Our target is a putative transcriptional regulator from Cyanobacteriota: MPQESDKRLTPADLRQRTGLTQVHFAISIGKSPSTITKWEARSSLPRGTPSEIKRMCEAYKCTLDELIEAFEGIDIEPE

We start from this nanobody: QVQLQESGGGLVQPGGSLRLSCAASGRTENAYRVSWFRQAPGKEREFVAVAYLTTGITFYADSVQGRFTVSRDDAKNTVYLQMNSLKPEDTAVYYCAIRVRGRGGRYPTYWGQGTQVTVSA

This is the structural model for those sequences.
Amino acid sequence: MPQESDKRLTPADLRQRTGLTQVHFAISIGKSPSTITKWEARSSLPRGTPSEIKRMCEAYKCTLDELIEAFEGIDIEPE
Amino acid sequence: QVQLQESGGGLVQPGGSLRLSCAASGRTENAYRVSWFRQAPGKEREFVAVAYLTTGITFYADSVQGRFTVSRDDAKNTVYLQMNSLKPEDTAVYYCAIRVRGRGGRYPTYWGQGTQVTVSA
């Protein structure tokens, strides 16, 4: 199969669509700005309860599928 | 299972425009991403465009940026690729692909059959 796009949905894409800076977005979901910075640098993945993950989807205004794509990429499915 | 049918291809002169359609049927409610790819003779299939259906975020290959636009009609369950300022190097078979949330944490991709676009003087 051909490779999917080199241009992939990223956590930064999701946040930037909200119009909020990293600092303001972090406040909106009860996280530190450094947490958002680490997510967008791909140096950590979000961890949390299902309700915390739901709040992330609400804040980003995305589906869980889009959230997973943004944070984990195309290779999230085992073969 | 999802079935895709591309249409709208044809022969067009350089500088012309075409609009491709990708009509989806079957279990499409879990679709979250639609992509367009193309394959010219003797070349590997290459990415053209992607649209994420809920956020509306789109990306385009550098070679088509500013000339091609993805749009959709949710009522018709159809995605479009508007191709403007066509060049001979855009000649290819164009495919749409849809990624859906499947079972067991899988995200299978379904492909259409392709539609030929030929740009020549």
């Amino acid at each position: 199969m051909p490779q999917e796009s080199d241009k992939r949905l990223t956590p930064a894409d999701l946040r930037q669509r909200t119009g909020l800076t990293q600092v303001h977005f972090a406040i909106s979901i009860g996280k530190s700005p450094s947490t958002i910075t680490k997510w967008e640098a791909r140096s950590s993945l979000p961890r949390g309860t299902p309700s915390e993950i739901k709040r992330m989807c609400e804040a980003y205004k995305c589906t869980l599928d889009e959230l997973i794509e943004a944070f984990e990429g195309i290779d999230i499915e085992p073969e | 299972q999802v079935q895709l049918q591309e249409s709208g291809g044809g022969l067009v002169q350089p500088g012309g425009s075409l609009r491709l359609s990708c009509a989806a049927s079957g279990r499409t409610e879990n679709a979250y991403r639609v992509s367009w790819f193309r394959q010219a003779p003797g070349k590997e299939r290459e990415f053209v465009a992607v649209a994420y259906l809920t956020t509306g975020i789109t990306f385009y290959a550098d070679s088509v940026q500013g000339r091609f636009t993805v749009s959709r009609d949710d009522a018709k369950n159809t995605v479009y690729l508007q191709m403007n300022s066509l060049k001979p190097e855009d000649t290819a078979v164009y495919y749409c692909a849809i990624r859906v949330r499947g079972r067991g944490g899988r995200y299978p991709t379904y492909w259409g059959q392709g539609t030929q676009v030929t740009v020549s003087a």

The site combines an acidic target helix carrying D65, E66 and E69, a nonpolar patch around L9 bordered by D13 and R17, and loops near both ends of the chain. The nanobody's CDR2 spans patch and helix, CDR1 meets the helix, and CDR3 reaches the loop around target E77.

We number each chain sequentially, without an antibody scheme, and build each variant on the best design so far, the incumbent. All structures and binding changes here are computational predictions, not observations.

We begin with I57R in CDR2, where isoleucine rests against target L9, D13 and R17. The variant is predicted to bind far worse. It cannot be placed reliably on the target, plausibly because a nonpolar contact gives way to a positive charge beside R17.

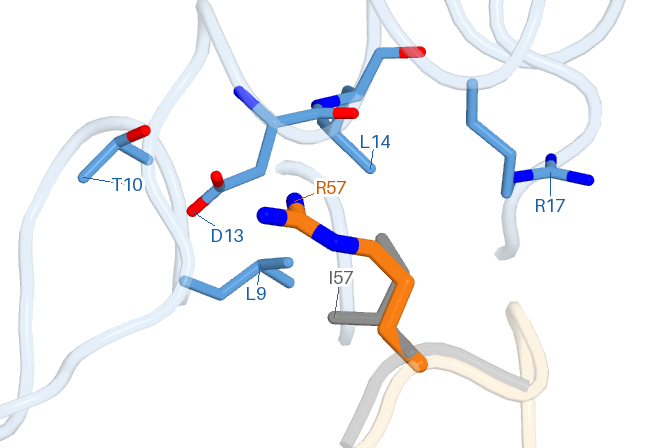
I57R is overlaid on the earlier pose near target L9, D13 and R17, with the old side chain gray, the new one orange and target residues blue. These views use one predicted model apiece and draw its polar contacts as dashes; the text counts only contacts that most of the models share.

Next we pair T55R with F59W. T55 touches target R17, C62 and E66, hydrogen-bonding to E66, while F59 lies along target K7, R8, L9 and D13. Predicted affinity is lower, and no dependable pose emerges. Either larger side chain could crowd the site.

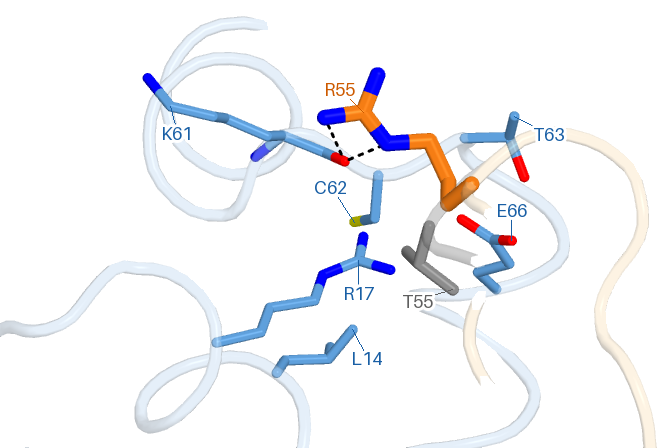
T55R is shown with target R17, C62 and E66.

In CDR1, Y32S replaces a tyrosine that leans on target D65 and E69 and hydrogen-bonds to the latter. This is predicted to impair binding severely. The complex becomes uncertain, suggesting that the ring helps seat the nanobody on the helix.

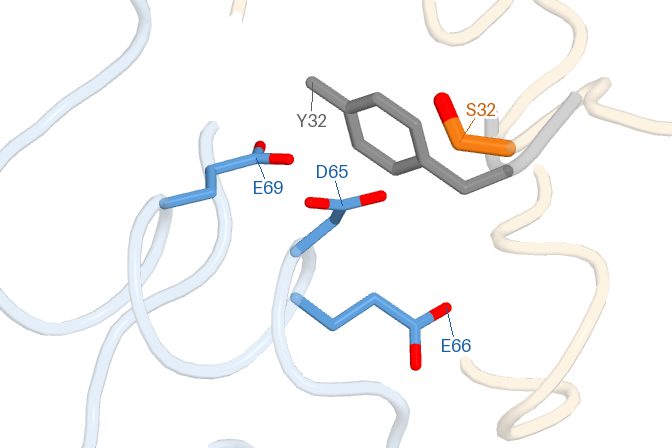
Y32S appears beside target D65, E66 and E69.

Now take T55V with F59Y, again changing the threonine by target R17, C62 and E66 and the phenylalanine by target L9 and D13. The modelled interface improves, and both mutations enter the incumbent. V55 reaches target L9 and L14 while its backbone bonds to R17 and E66. Y59 keeps the ring's contacts and adds a hydrogen bond to target D13. Better nonpolar burial and the new bond could each contribute, but we cannot separate them.

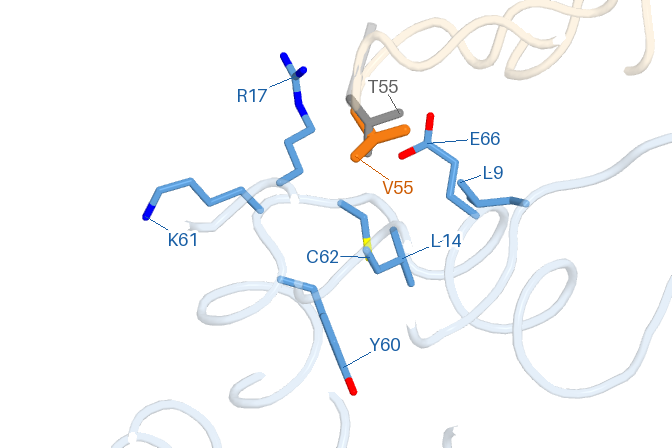
T55V is drawn among target L9, L14, R17, C62 and E66.

Moving to CDR3, Y107F removes the hydroxyl from a tyrosine that touches and hydrogen-bonds to target D65. The variant is predicted to bind worse. The ring now meets target I68 instead, so the hydroxyl probably anchors it to the carboxylate.

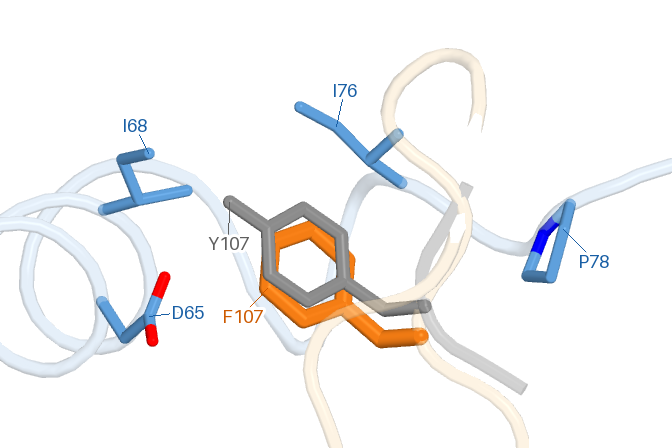
Y107F is shown near target D65 and I68.

Next door, P108Y replaces a proline with no lasting target contact. Predicted affinity is much higher, and this becomes the incumbent. Y108 lies against target E77, as does binder R106. Binder Y32 also gains target I74, and binder R99 forms a salt bridge with target E69. The tyrosine may both add surface and settle the surrounding loops.

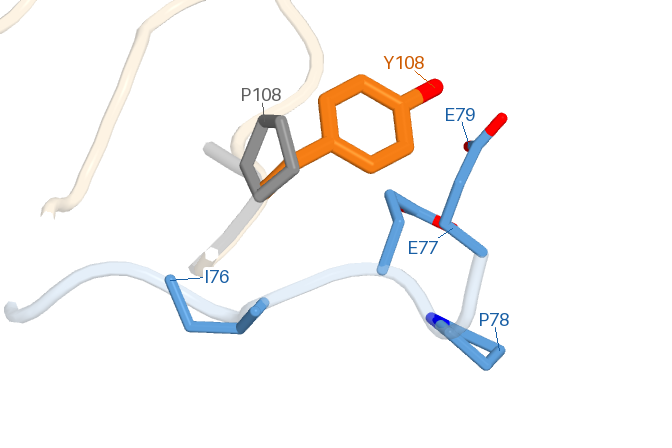
P108Y appears alongside target I76, E77 and P78.

Back in CDR2, we combine Y52D and Y59Q. Y52 contacts target R8, L9, E66 and E69, hydrogen-bonding to E69 and the L9 backbone, while Y59 covers target K7 through L9 and bonds to D13. The modelled interface deteriorates sharply. The nanobody adopts a different pose, with Q59 against target R17 and D52 bonded to target T63 but close to E66. Lost aromatic surface and repulsion between acids are both likely costs.

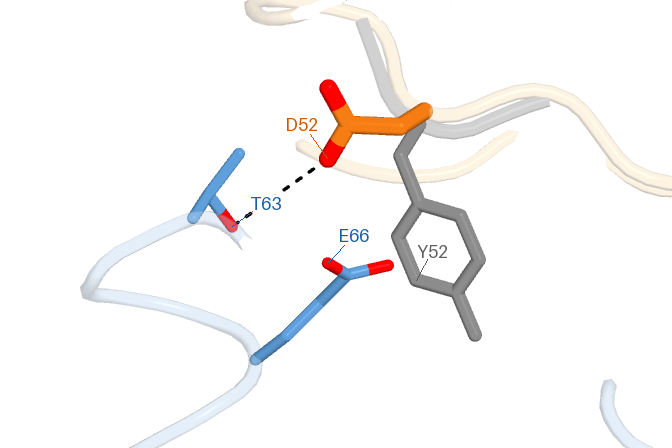
Y52D is shown with target T63 and E66, the old binder overlaid on the new pose.

E29S changes a CDR1 glutamate that has no regular partner on the target. Predicted affinity is essentially unchanged, so the incumbent stays. Serine finds no partner either, and although binder R33 and F37 lose target E4, those contacts seem dispensable.

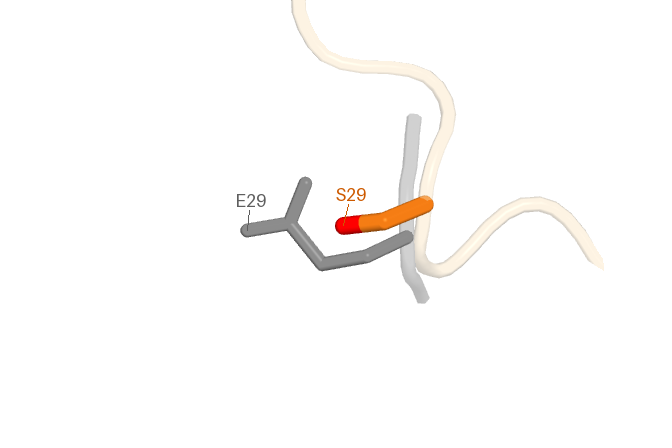
E29S is shown with no target residue near enough to draw.

R99A shortens a CDR3 arginine that forms salt bridges with target E4 and E69 and touches I76. The variant is predicted to bind about equally well and is not kept. Alanine only grazes I76. Perhaps the salt bridges do little more than repay the cost of shedding water.

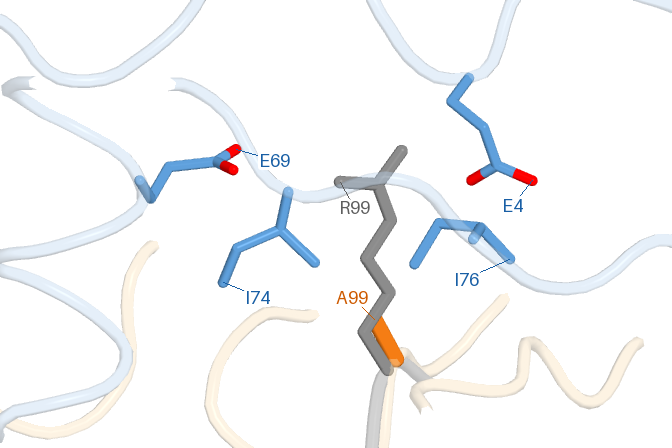
R99A is drawn with target E4, E69 and I76.

With Y108W, we enlarge the ring that rests on target E77. The mutation is predicted to impair binding greatly. Tryptophan holds no stable target contact, and binder Y32 loses target I74. The fit apparently depends on tyrosine's shape or hydroxyl, beyond simply being aromatic.

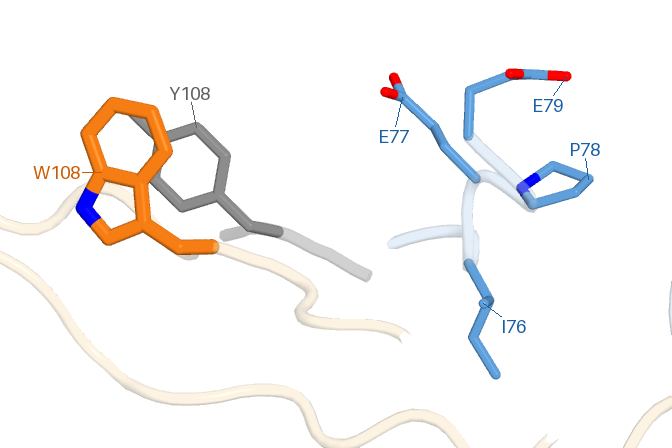
Y108W appears near target I76, E77 and P78.

Y52R puts a positive charge in place of the ring spanning target R8, L9, E66 and E69. Predicted affinity is far lower, with no trustworthy placement of the nanobody. Even beside two acids, a flexible cation seems unable to replace tyrosine's flat surface and hydrogen bonds.

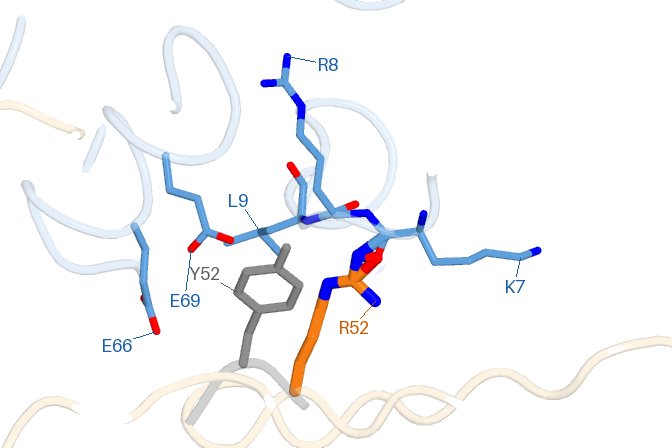
Y52R is shown among target R8, L9, E66 and E69.

Consider G56T together with R101L. The G56 backbone hydrogen-bonds to target R17, and R101 makes a salt bridge with target D65. This variant is predicted to bind much worse. T56 merely brushes R17, and L101 loses steady contact with the target. The missing charge pair could be responsible, as could strain from replacing a loop glycine.

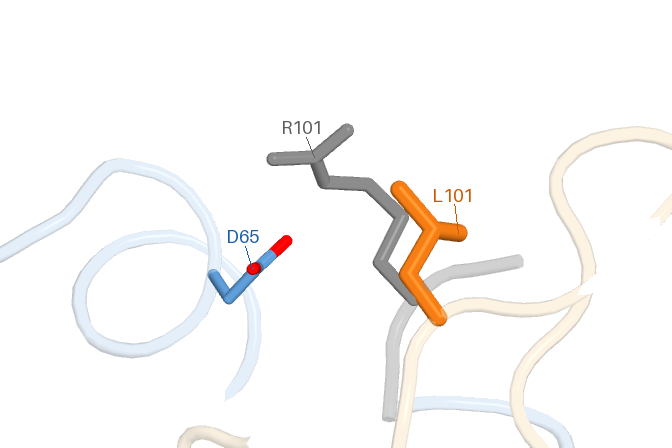
R101L is drawn beside target D65.

V55T with Y108V changes the valine against target L9 and L14 and the tyrosine against target E77. The modelled interface deteriorates greatly. T55 keeps its backbone bonds but loses both leucines, while V108 only skims target E77 and P78. Packing seems to suffer in both places, though we cannot apportion the damage.

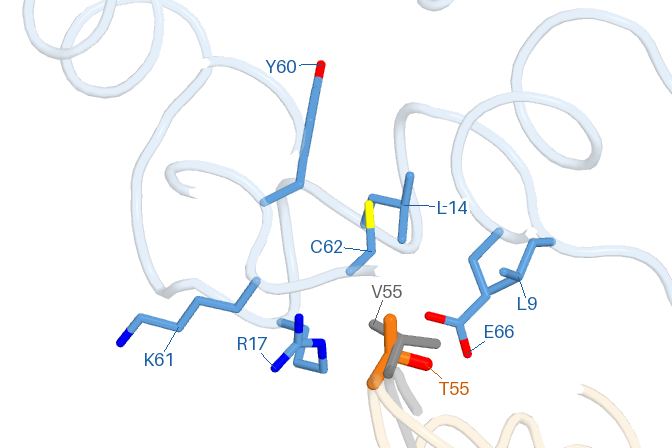
V55T appears with target L9, L14, R17 and E66.

Now we pair Y32F with T109D. Y32 contacts target D65, E66, E69 and I74, hydrogen-bonding to E69, and T109 in CDR3 just reaches target I76. Predicted binding holds about level, and the incumbent remains. F32 keeps those contacts without the hydrogen bond, while D109 meets I76 but approaches the like charge of target E4. Unless the mutations offset each other, the ring at 32 matters more than its hydroxyl, which fits the serine result.

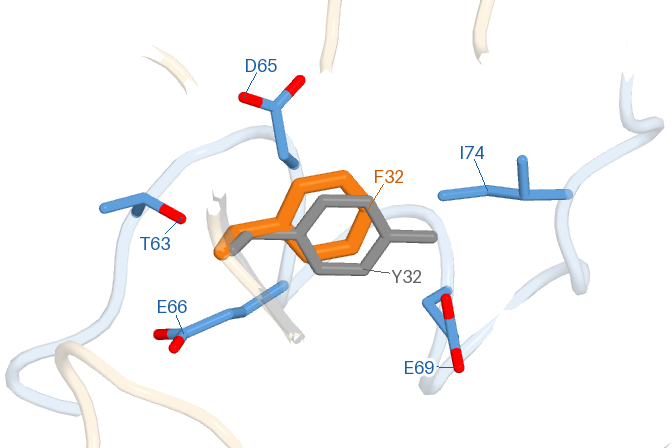
Y32F is shown against target D65, E66, E69 and I74.

T109G removes the side chain that lightly touches target I76. It is predicted to improve binding, and we carry it forward. Glycine itself still hardly meets I76, but binder Y107 now rests there, and binder R99 trades its salt bridge with target E69 for a hydrogen bond to the target I74 backbone. The benefit may be indirect, through a rearranged CDR3.

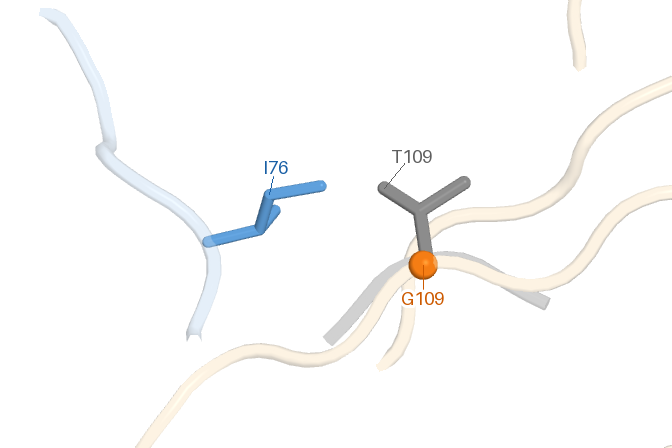
T109G is drawn next to target I76.

G109M then puts a long side chain on that glycine, at the fringe of target I76. Predicted affinity scarcely moves, so glycine stays. Methionine reaches target E4, binder R99 returns to target E69, and binder Y107 loses I76. Small size is thus apparently not required, and the contacts do not fully explain this position's preferences.

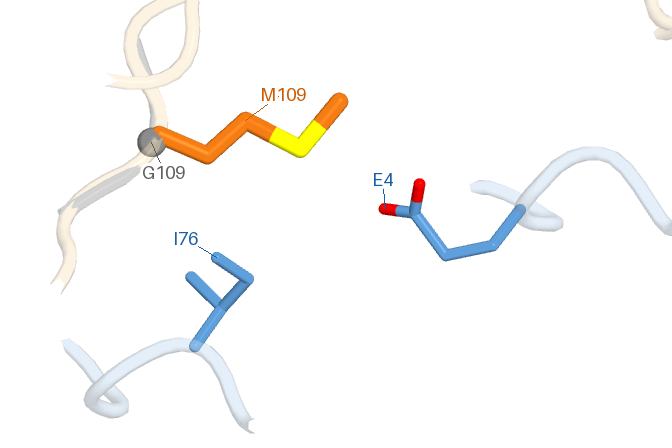
G109M appears with target E4 and I76.

In CDR2, T54V swaps a hydroxyl for a methyl on a residue that touches target T63 and bonds through its backbone to target E66. The variant is predicted to bind far worse, and its position on the target is unresolved. The hydroxyl may suit these polar surroundings or support the loop's shape, but the contacts alone do not explain so large a loss.

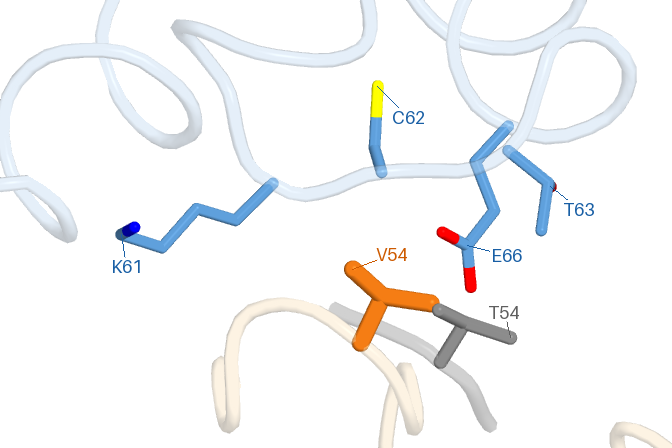
T54V is overlaid on the earlier pose near target C62, T63 and E66.

Y52F with T54R alters both the tyrosine bonded to target L9 and E69 and the threonine beside target T63. Predicted affinity is much lower. F52 retains most ring contacts but neither hydrogen bond, R54 touches target C62 and T63 and keeps its backbone bond, and binder Y60 loses its bond to target K7. Either missing hydroxyl, or the arginine's bulk, might account for this.

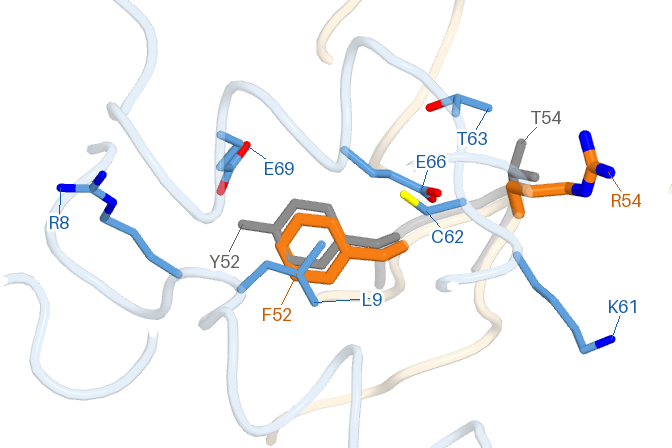
Y52F and T54R are shown with target L9, T63, E66 and E69.

R99Y replaces the arginine that now bonds to the target I74 backbone and lies against I76. The modelled interface deteriorates. Tyrosine still meets I76 but lacks the bond, and binder Y107 loses its own I76 contact. Since alanine is tolerated in an earlier incumbent, a rigid ring disturbing the loop is a likelier cause than lost charge.

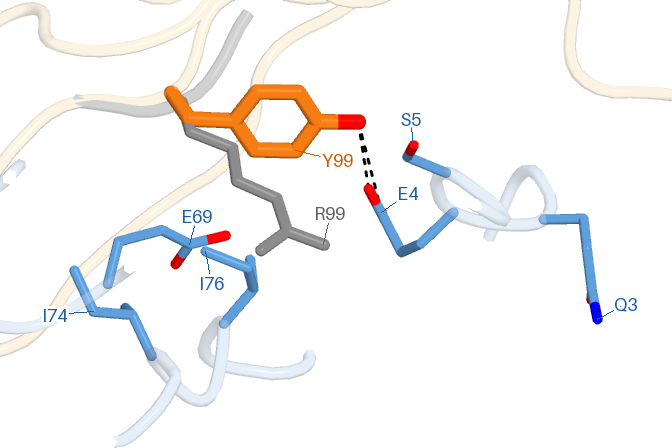
R99Y is drawn near target E4, E69, I74 and I76.

The best design overall carries T55V, F59Y, P108Y and T109G. Its interface is modelled with confidence, and it is predicted to bind far better than the start: QVQLQESGGGLVQPGGSLRLSCAASGRTENAYRVSWFRQAPGKEREFVAVAYLTVGITYYADSVQGRFTVSRDDAKNTVYLQMNSLKPEDTAVYYCAIRVRGRGGRYYGYWGQGTQVTVSA

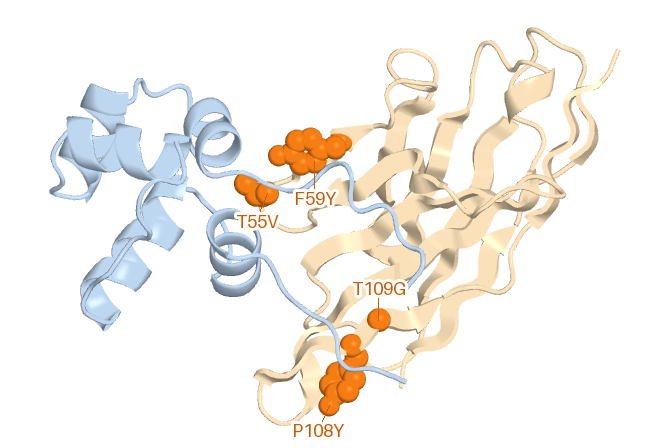
The final complex shows the target in pale blue and the binder in pale orange, with side chains that differ from the start as orange spheres.

So what does this target want from a binder? The predictions favor a CDR2 with nonpolar V55 and I57 against target L9 and L14, threonine at 54 beside target T63, and tyrosines at 52 and 59 that combine broad contact with hydrogen bonds. The gain from V55 and Y59 is established only for the pair. Along the target's acidic helix, they favor an aromatic ring at binder position 32 and partners for target D65, namely the hydroxyl of Y107 and probably the charge of R101. Against target E77, tyrosine is the preferred residue tried at binder position 108. Glycine or methionine suits 109, and 29 tolerates serine.

The predictions argue against arginine at binder positions 52 and 57, serine at 32, valine at 54, tryptophan at 108 and tyrosine at 99. Although the site is acidic, no variant that adds an arginine is predicted to bind better, so the favored route is closely fitted side chains with well-placed hydroxyls.